# Nanobody interface replacements against an MqsR family toxin

The starting design was a 124-residue nanobody directed at a type II toxin-antitoxin system MqsR family toxin from Planococcaceae.

Target sequence: MEEDEKVVALNKFQMMIRSGKRYFVRRNRNGVSHIQQLADLGITNIEEAWEIILELEVGHCVGGPQYDWDDRSLGRVVWIYKVEVNEIITYIKLKDEELIRGCVCISFHEDQP

Starting nanobody: QVQLVESGGGLVQAGGSLRLSCAASRRTSVGLIIAWFRQAPGKEREFVAKITHNPGRTTYGDSVKGRFTISRDNAEYLVYLQMDSLKPEDTAVYYCAARSPVRSSTDEDEYQYWGQGTQVTVSS

Modelled complex:
């Protein structure tokens, strides 16, 4: 069941992204802007970040389903991926908000603080 | 589908210089990691140099460090290999190769796209 859930979740995220139902959370981490977090990975804009998420594979999944710590409401689950991007291990956290914002990218930054 | 076209190969005397170019077909917003490999007759293909997307991080094979320089012009989808202080041992077919910046979870890190190669011959 775990493998099937990972496949279903990733396919759903990628379908939402392709359909334009996607939202990138623009948040600072330890004083570093989201733009700089992407730049540290060799990524110039949010659109490139979405293209990378479309290349994710089930084998990149390292966590989920989990409830978002900010949101205890009904069945909004998050999934966590780790993938090497430009030779840098990258942490990606996606939240399923199908009925609202679609695929929400909560985190996209170099793994390890 | 990415197409890669090498140019700049030729015959040069030892101690000389040559500049190879690799032109990539236009791509989407996600940039590729570009590398040069070489293969001499009867030898295995050898890694020469690679460069990541902006900012370009460079890595060199031990046999070419200090003599070769890889660079890229991302706006023109061009990658260069400047080869200085050439030796007869550098004689080989040089290949430009590309891969996604995203590493696959199921395969080793392999280059998916390859050019046809350009011959470099260094005479003594």
């Amino acid at each position: 069941m775990e493998e099937d859930e990972k496949v279903v979740a990733l396919n759903k995220f990628q379908m939402m992204i392709r359909s334009g139902k996607r939202y990138f959370v623009r948040r600072n981490r330890n004083g570093v802007s989201h733009i700089q977090q992407l730049a540290d990975l060799g990524i110039t804009n949010i659109e490139e970040a979405w293209e990378i998420i479309l290349e994710l594979e089930v084998g990149h999944c390292v966590g989920g389903p989990q409830y978002d710590w900010d949101d205890r409401s009904l069945g909004r689950v998050v999934w966590i991926y780790k993938v090497e991007v430009n030779e840098i291990i990258t942490y990606i956290k996606l939240k399923d908000e199908e009925l609202i914002r679609g695929c929400v990218c909560i985190s996209f930054h170099e793994d390890q603080p | 589908q990415v197409q890669l076209v090498e140019s700049g190969g030729g015959l040069v005397q030892a101690g000389g210089s040559l500049r190879l170019s690799c032109a990539a077909s236009r791509r989407t917003s996600v940039g590729l990691i570009i590398a040069w490999f070489r293969q001499a007759p009867g030898k295995e293909r050898e890694f020469v140099a690679k460069i990541t997307h902006n900012p370009g991080r460079t890595t060199y094979g031990d046999s070419v460090k200090g003599r070769f320089t890889i660079s890229r012009d991302n706006a023109e989808y061009l990658v260069y290999l400047q080869m200085d202080s050439l030796k007869p041992e550098d004689t080989a077919v040089y290949y430009c190769a590309a891969r996604s910046p995203v590493r696959s979870s199921t395969d080793e890190d392999e280059y998916q796209y390859w050019g046809q190669g350009t011959q470099v011959t260094v005479s003594s």

All structures and binding effects described here were computed, not measured. Residues are numbered sequentially along each chain, not by an antibody scheme.

The nanobody sat against an acidic surface. Its CDR3 made backbone hydrogen bonds to target Glu57, His60, Glu84 and Asn86, and its Arg103 formed a salt bridge with Glu84. In CDR2, Lys50 paired with target Glu87, while in CDR1, Val30 rested against target Glu51.

## 1. T52I/R103K/S105G

Consider T52I/R103K/S105G: predicted affinity fell far below that of the starting design, the initial running best. No reliable pose emerged. In CDR3, Arg103 had engaged target Glu84 and His60, and Ser105 had hydrogen-bonded to Glu57 and His60; CDR2 Thr52 had only grazed the target. Glycine may have loosened CDR3, but the effects could not be separated.

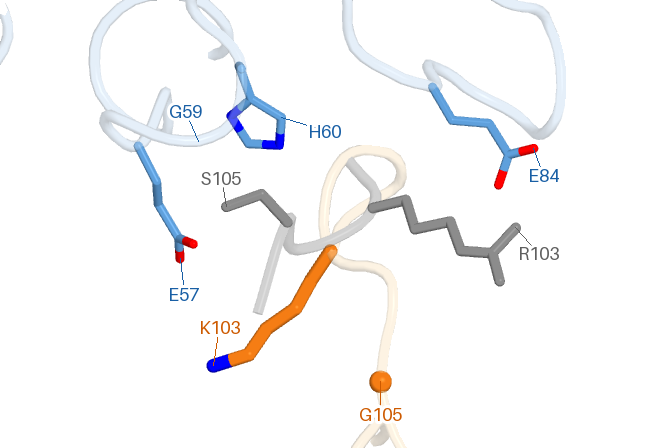
R103K/S105G near target Glu57, Gly59, His60 and Glu84, with old side chains gray, new ones orange and target residues blue. Only one of the repeated predictions is pictured each time, with dashes for its possible hydrogen bonds; only those that persist from model to model count as bonds in the text.

## 2. N54R/R57K/S105G

Modelled affinity after N54R/R57K/S105G stood far below that of the running best. The complex could not be placed with confidence. In CDR2, Asn54 had been marginal, whereas Arg57 had hydrogen-bonded to the backbone of target Asn86. The recurrence of Gly105 cast suspicion on it without isolating it.

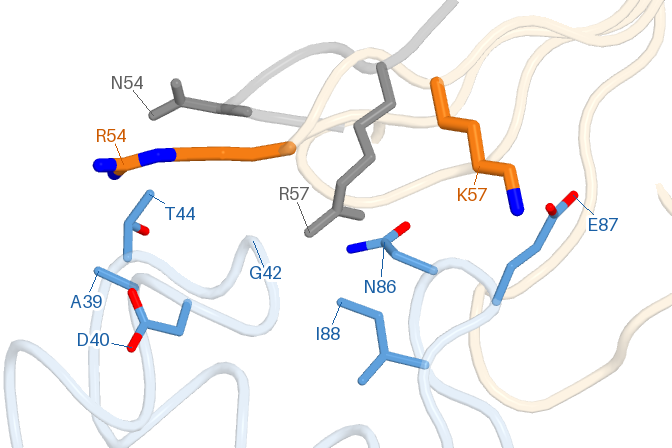
N54R/R57K near target Gly42, Thr44, Asn86, Glu87 and Ile88.

## 3. P55L/P101A/S105A

For P55L/P101A/S105A, the predicted binding outlook was positive. CDR2 Leu55 lay against target Leu41 and Gly42, where proline had hardly reached the surface. Ala101 kept the backbone bond to target Asn86. Ala105 gave up serine's side-chain bond but retained backbone bonds to target Glu57 and His60, suggesting that the hydroxyl was dispensable. Binder His53 and Asn54 also gained hydrogen bonds. This design became the running best.

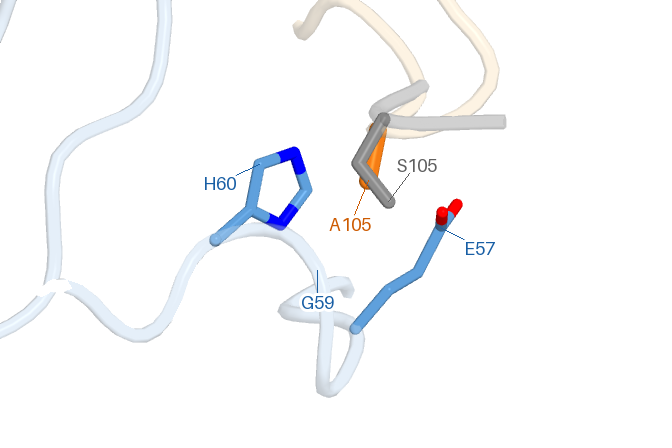
S105A beside target Glu57, Gly59 and His60.

## 4. R57Y/T106S

With R57Y/T106S, computed affinity was sharply lowered relative to the running best. No dependable pose was found. Binder Arg57 and Thr106 had only brushed target Ile88 and Glu57, respectively, so the contacts did not explain the result. Removing a positive charge near an acidic surface may have contributed.

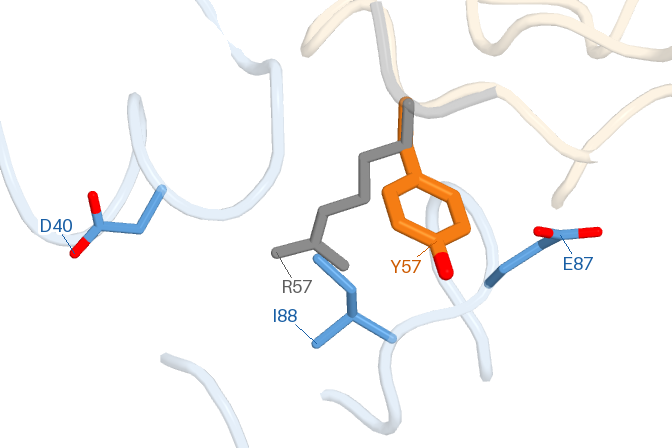
R57Y, laid onto the earlier design's pose, near target Asp40, Glu87 and Ile88.

## 5. H53N/L55V/A105R

Predicted affinity after H53N/L55V/A105R stood below that of the running best. Binder Asn53 preserved the backbone bond to target Asn86, but the shorter Val55 no longer reached target Leu41. Arg105 gained a bond to the backbone of target Gly59 while losing the one to His60. Either loss could have mattered.

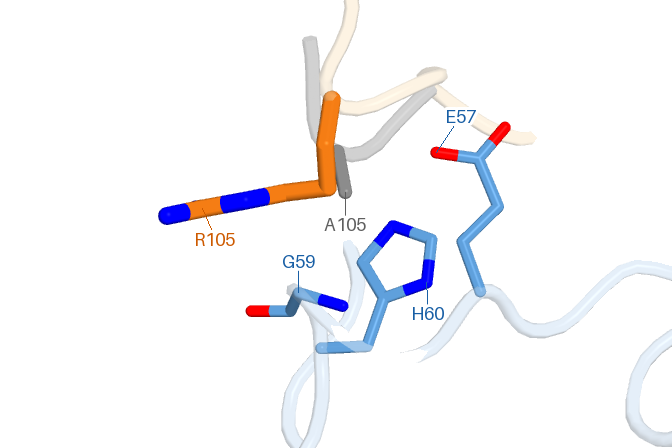
A105R beside target Glu57, Gly59 and His60.

## 6. N54R/D107P

The computed outlook for binding after N54R/D107P was favorable. Binder Arg54 kept asparagine's contacts with target Gly42 and added a salt bridge to Glu48, in a target helix. That bridge was the most visible explanation. CDR3 position 107 made no lasting contact before or after, although proline removed a negative charge and may have stiffened the loop. Both replacements were carried forward.

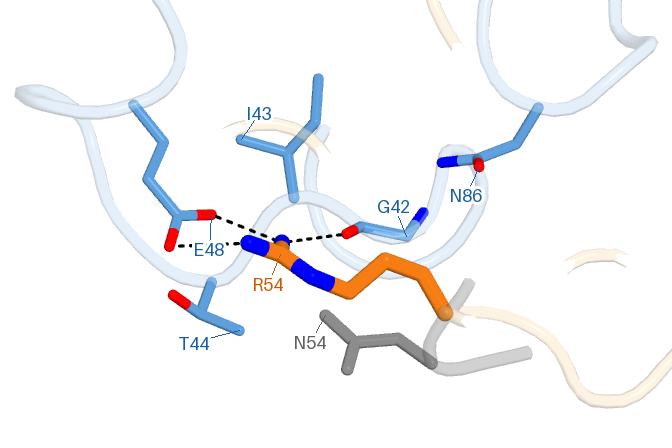
N54R among target Gly42, Ile43, Thr44, Glu48 and Asn86.

## 7. V30P/R54K

V30P/R54K lowered the expected affinity relative to the running best. Binder Pro30 still touched target Ile52 but lost valine's contact with Glu51. Lys54 maintained the salt bridge to target Glu48 and reached Thr44, yet lacked the hydrogen bond to the Gly42 backbone. Arginine's broader guanidinium group may have been better suited to serving both partners.

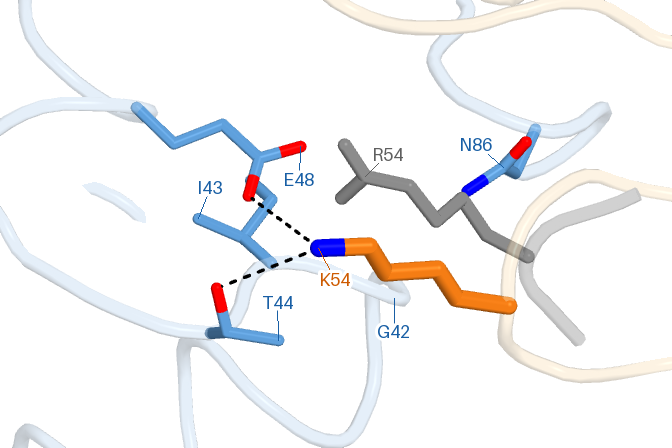
R54K near target Gly42, Thr44 and Glu48.

## 8. T52Y/T106N

Affinity after T52Y/T106N was predicted to lie well below that of the running best. Threonine at binder position 52 had leaned on target Glu87; tyrosine added a hydrogen bond to it and contact with Asn86. However, binder Arg54 lost its bond to target Gly42, and Ala101 its packing against Asn86. Position 106 stayed peripheral. The bulky ring possibly displaced its neighbors.

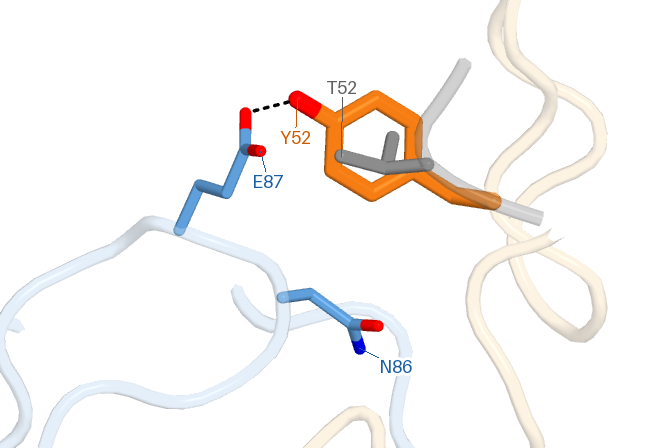
T52Y beside target Asn86 and Glu87.

## 9. V30R/I33F/V102P

For V30R/I33F/V102P, the modelled binding outlook was strongly negative. The variant had no credible pose. Binder Val30 and Val102 had both rested on the target helix around Ile52, and Ile33 on target Glu87. Larger CDR1 side chains may have crowded these sites, or proline may have distorted CDR3.

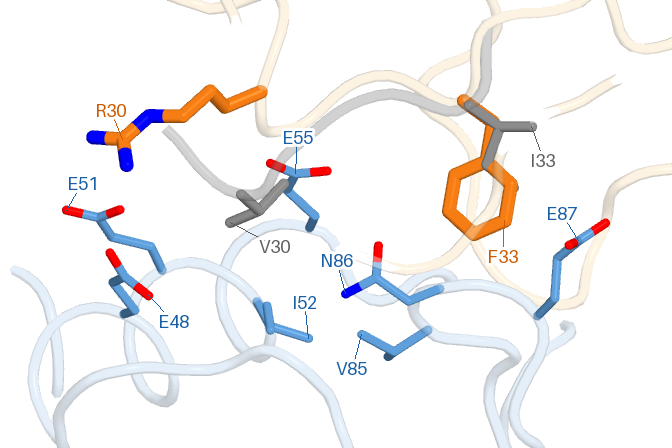
I33F/V30R, laid onto the earlier design's pose, near target Glu48, Glu51, Ile52 and Glu87.

## 10. T52K/S104I

With T52K/S104I, predicted affinity dropped far beneath that of the running best. The binding geometry was unresolved. Isoleucine could not reproduce the side-chain hydrogen bond from binder Ser104 to target Glu57. Lysine complemented target Glu87 in charge but may have been too long for the space Thr52 had occupied.

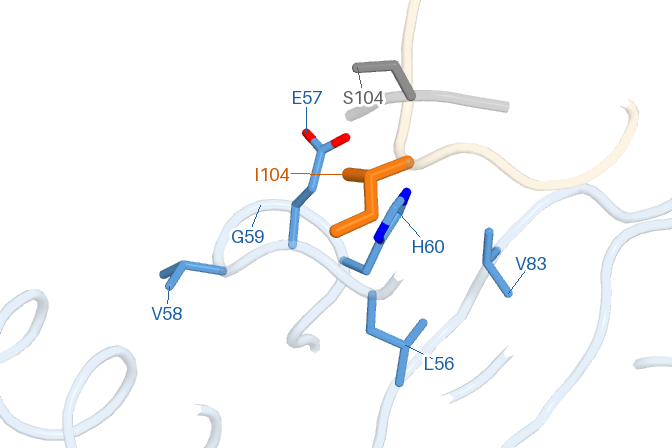
S104I, laid onto the earlier design's pose, near target Glu57, Gly59 and His60.

## 11. I33L/T52D

Computed affinity after I33L/T52D stood far below that of the running best. Binder Leu33 retained contact with target Glu87, whereas Asp52 lost it and only skimmed Asn86, plausibly through repulsion between the carboxylates. As in step 8, the binder's Arg54 bond to Gly42 and Ala101 packing against Asn86 disappeared.

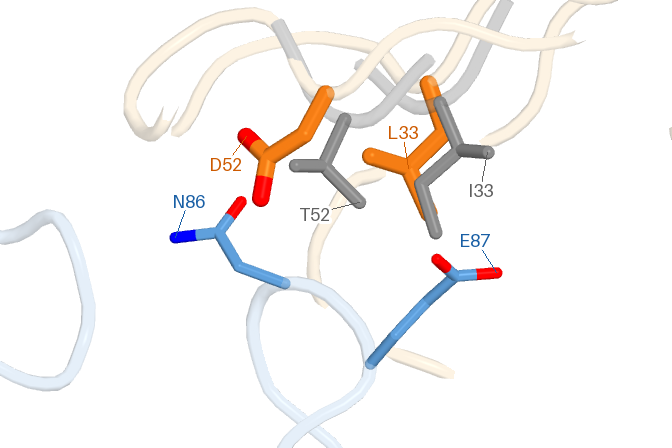
I33L/T52D beside target Asn86 and Glu87.

## 12. T52H/R103I

The predicted binding outlook for T52H/R103I was very poor. No pose could be trusted. Histidine put another ring where binder Thr52 had met target Glu87. Isoleucine removed Arg103's charge, and its branching may have disturbed the backbone bonds to target His60 and Glu84.

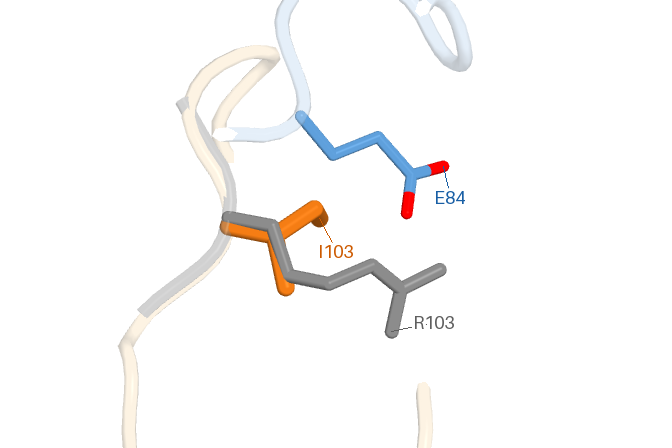
R103I beside target Glu84.

## 13. T52V/H53L/Y111F

T52V/H53L/Y111F raised the modelled affinity relative to the running best. Binder Val52, close to threonine in size but nonpolar, nestled against target Asn86 as well as Glu87. Arg57 gained a bond to the Asn86 backbone and a salt bridge to Glu87, although Leu55 lost target Leu41. Positions 53 and 111 had no persistent contact before or after, but indirect effects remained possible. All three replacements entered the running best.

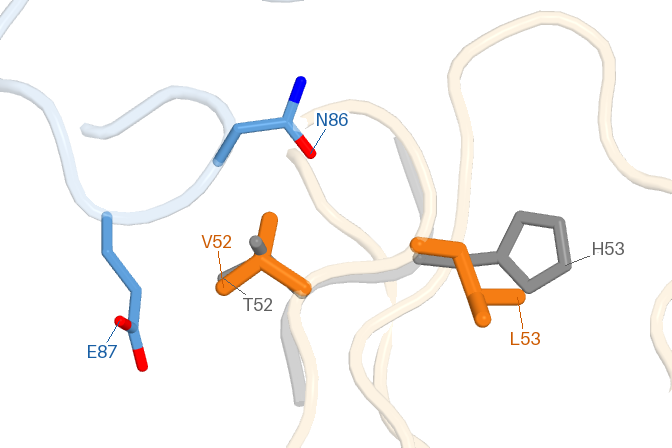
T52V/H53L near target Asn86 and Glu87.

## 14. S29Y/S104R/T106H

Expected affinity after S29Y/S104R/T106H stood about level with that of the running best. CDR1 Tyr29 made firmer contact with target Glu51, and Arg104 exchanged serine's hydrogen bond to target Glu57 for a salt bridge. His106 remained at the margin. The added contacts brought no clear benefit, and the replacements were not kept.

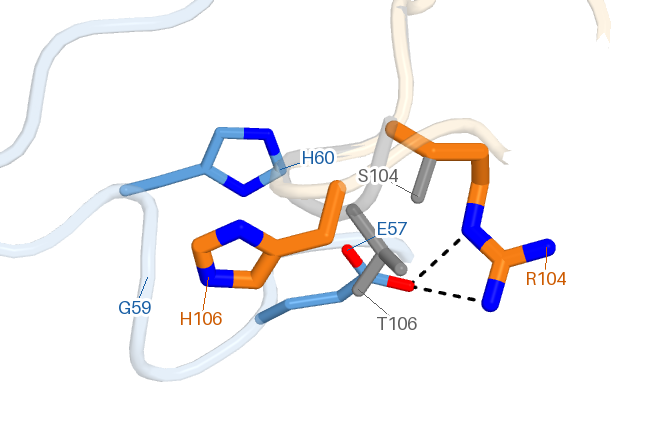
S104R/T106H near target Glu57, Gly59 and His60.

## 15. I33V/R54N/S104Y

For I33V/R54N/S104Y, the computed binding outlook was markedly negative. Binder Val33 scarcely reached target Glu87, Asn54 gave up the Glu48 salt bridge, and Tyr104 lay against Glu57 without serine's hydrogen bond. Binder Arg57 also lost its bonds to Asn86 and Glu87. The decline probably reflected losses across all three loops.

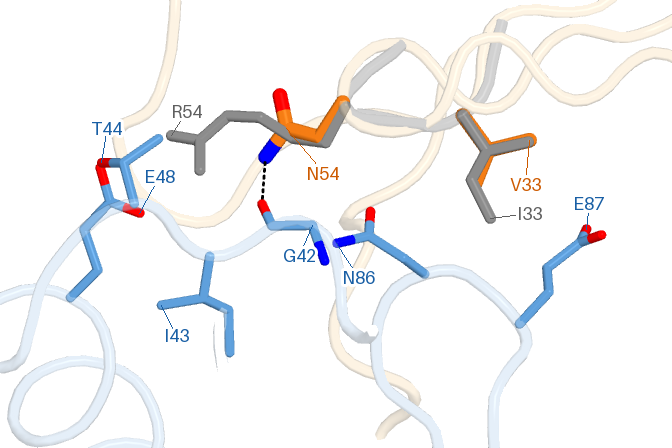
R54N/I33V near target Gly42, Glu48, Asn86 and Glu87.

## 16. K50N/R99H/A105T

With K50N/R99H/A105T, predicted affinity was lowered relative to the running best. Binder Lys50 and CDR3 Arg99 had formed salt bridges with target Glu87 and Glu84, respectively, and neither shorter replacement did so. Thr105 added a side-chain bond to target Glu57 but lost the backbone bond to His60. Weaker charge pairing was a plausible cause.

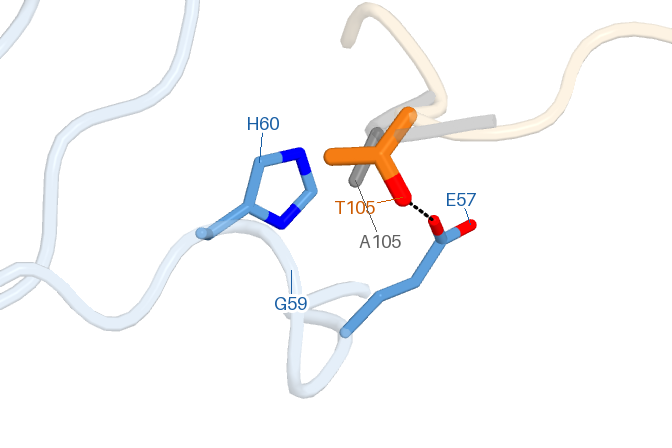
A105T beside target Glu57, Gly59 and His60.

## 17. I33Y/R57T/R103H

Modelled affinity after I33Y/R57T/R103H fell far short of that of the running best. No convincing complex was obtained. The replacements removed the binder arginines that had paired with target Glu87 and Glu84 and introduced a ring where Ile33 had met Glu87. Charge loss and crowding could not be distinguished.

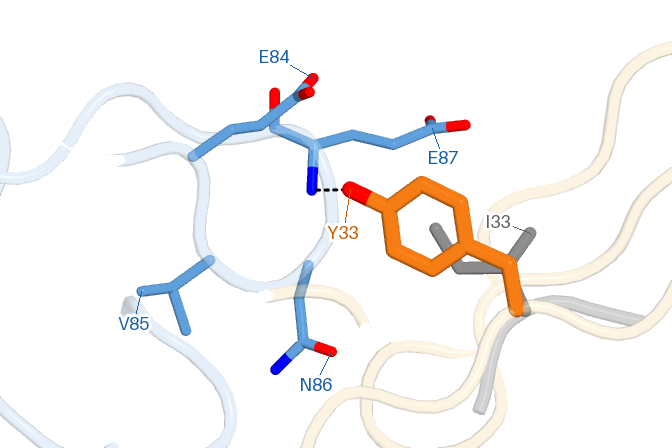
I33Y near target Glu84, Val85, Asn86 and Glu87.

## 18. V30A/R99P/S104F

The predicted outlook for binding after V30A/R99P/S104F was strongly unfavorable. Binder Ala30 met target Glu48 instead of Ile52, Pro99 lost the Glu84 salt bridge, and Phe104 shifted from Glu57 to Gly59 and His60. New contacts appeared elsewhere, but Ala101 lost its backbone bond to target Asn86, suggesting that CDR3 had slipped out of position.

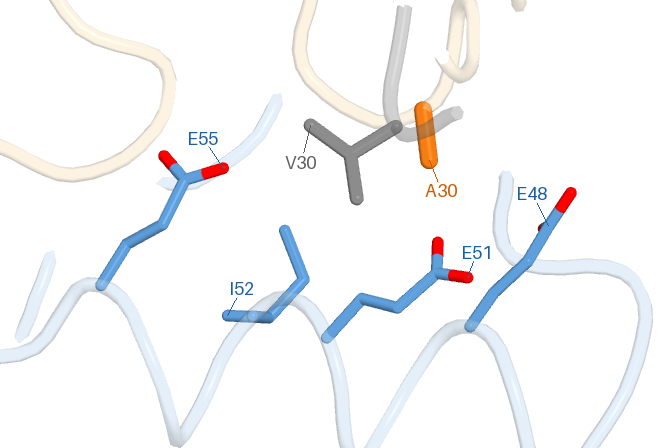
V30A near target Glu48, Glu51, Ile52 and Glu55.

## 19. R57K/R103A/S104E

R57K/R103A/S104E neither clearly raised nor lowered the computed affinity relative to the running best. Binder Lys57 kept the salt bridge to target Glu87 without the Asn86 bond, and Glu104 made only glancing contact with Glu57. Ala103 lost the Glu84 salt bridge but preserved the backbone bonds to His60 and Glu84, suggesting that the main chain mattered more than charge there. These replacements were not kept.

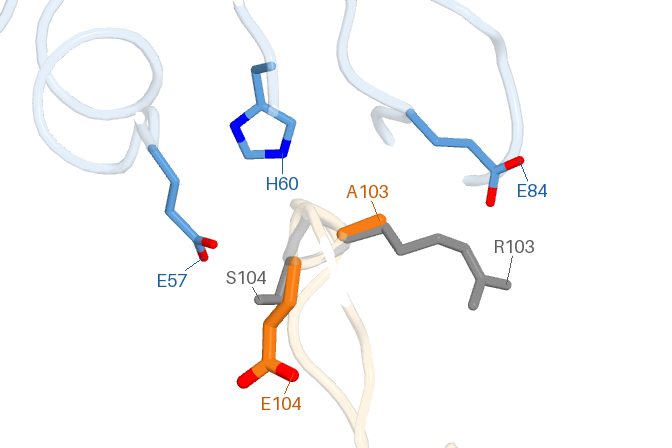
R103A/S104E near target Glu57, His60 and Glu84.

## Final design and target preferences

The best design came from step 13 and carried T52V/H53L/N54R/P55L/P101A/S105A/D107P/Y111F. Its predicted binding was far better than that of the starting design, and its interface was modelled with confidence.

Final nanobody: QVQLVESGGGLVQAGGSLRLSCAASRRTSVGLIIAWFRQAPGKEREFVAKIVLRLGRTTYGDSVKGRFTISRDNAEYLVYLQMDSLKPEDTAVYYCAARSAVRSATPEDEFQYWGQGTQVTVSS

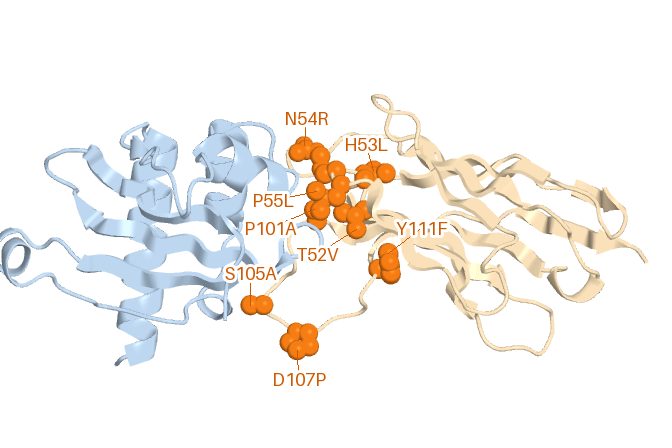
The final complex, with the target pale blue, the binder pale orange and side chains that differ from the start as orange spheres.

Because replacements were always combined, preferences at individual positions were inferred. The predictions favored a CDR3 whose backbone at positions 101, 103 and 105 bonded to target Asn86, Glu84, His60 and Glu57. Alanine could support these bonds at all three positions. Position 104 tolerated serine, arginine or glutamate.

Around this core, the predictions favored positive side chains facing target glutamates: Lys50 and Arg57 at Glu87, Arg54 at Glu48 and Arg99 at Glu84. Aliphatic residues completed the fit, with Val30 and Val102 at target Ile52, Ile33 and Val52 at Glu87, and Leu55 at Gly42, Asn86 and Ile88.

The predictions argued against larger or charged residues at binder position 52, departures from Val30 or Ile33, bulky hydrophobic or aromatic residues at 104, and glycine or anything larger than serine at 105. Added side-chain contacts were not favored when existing backbone hydrogen bonds were lost with them.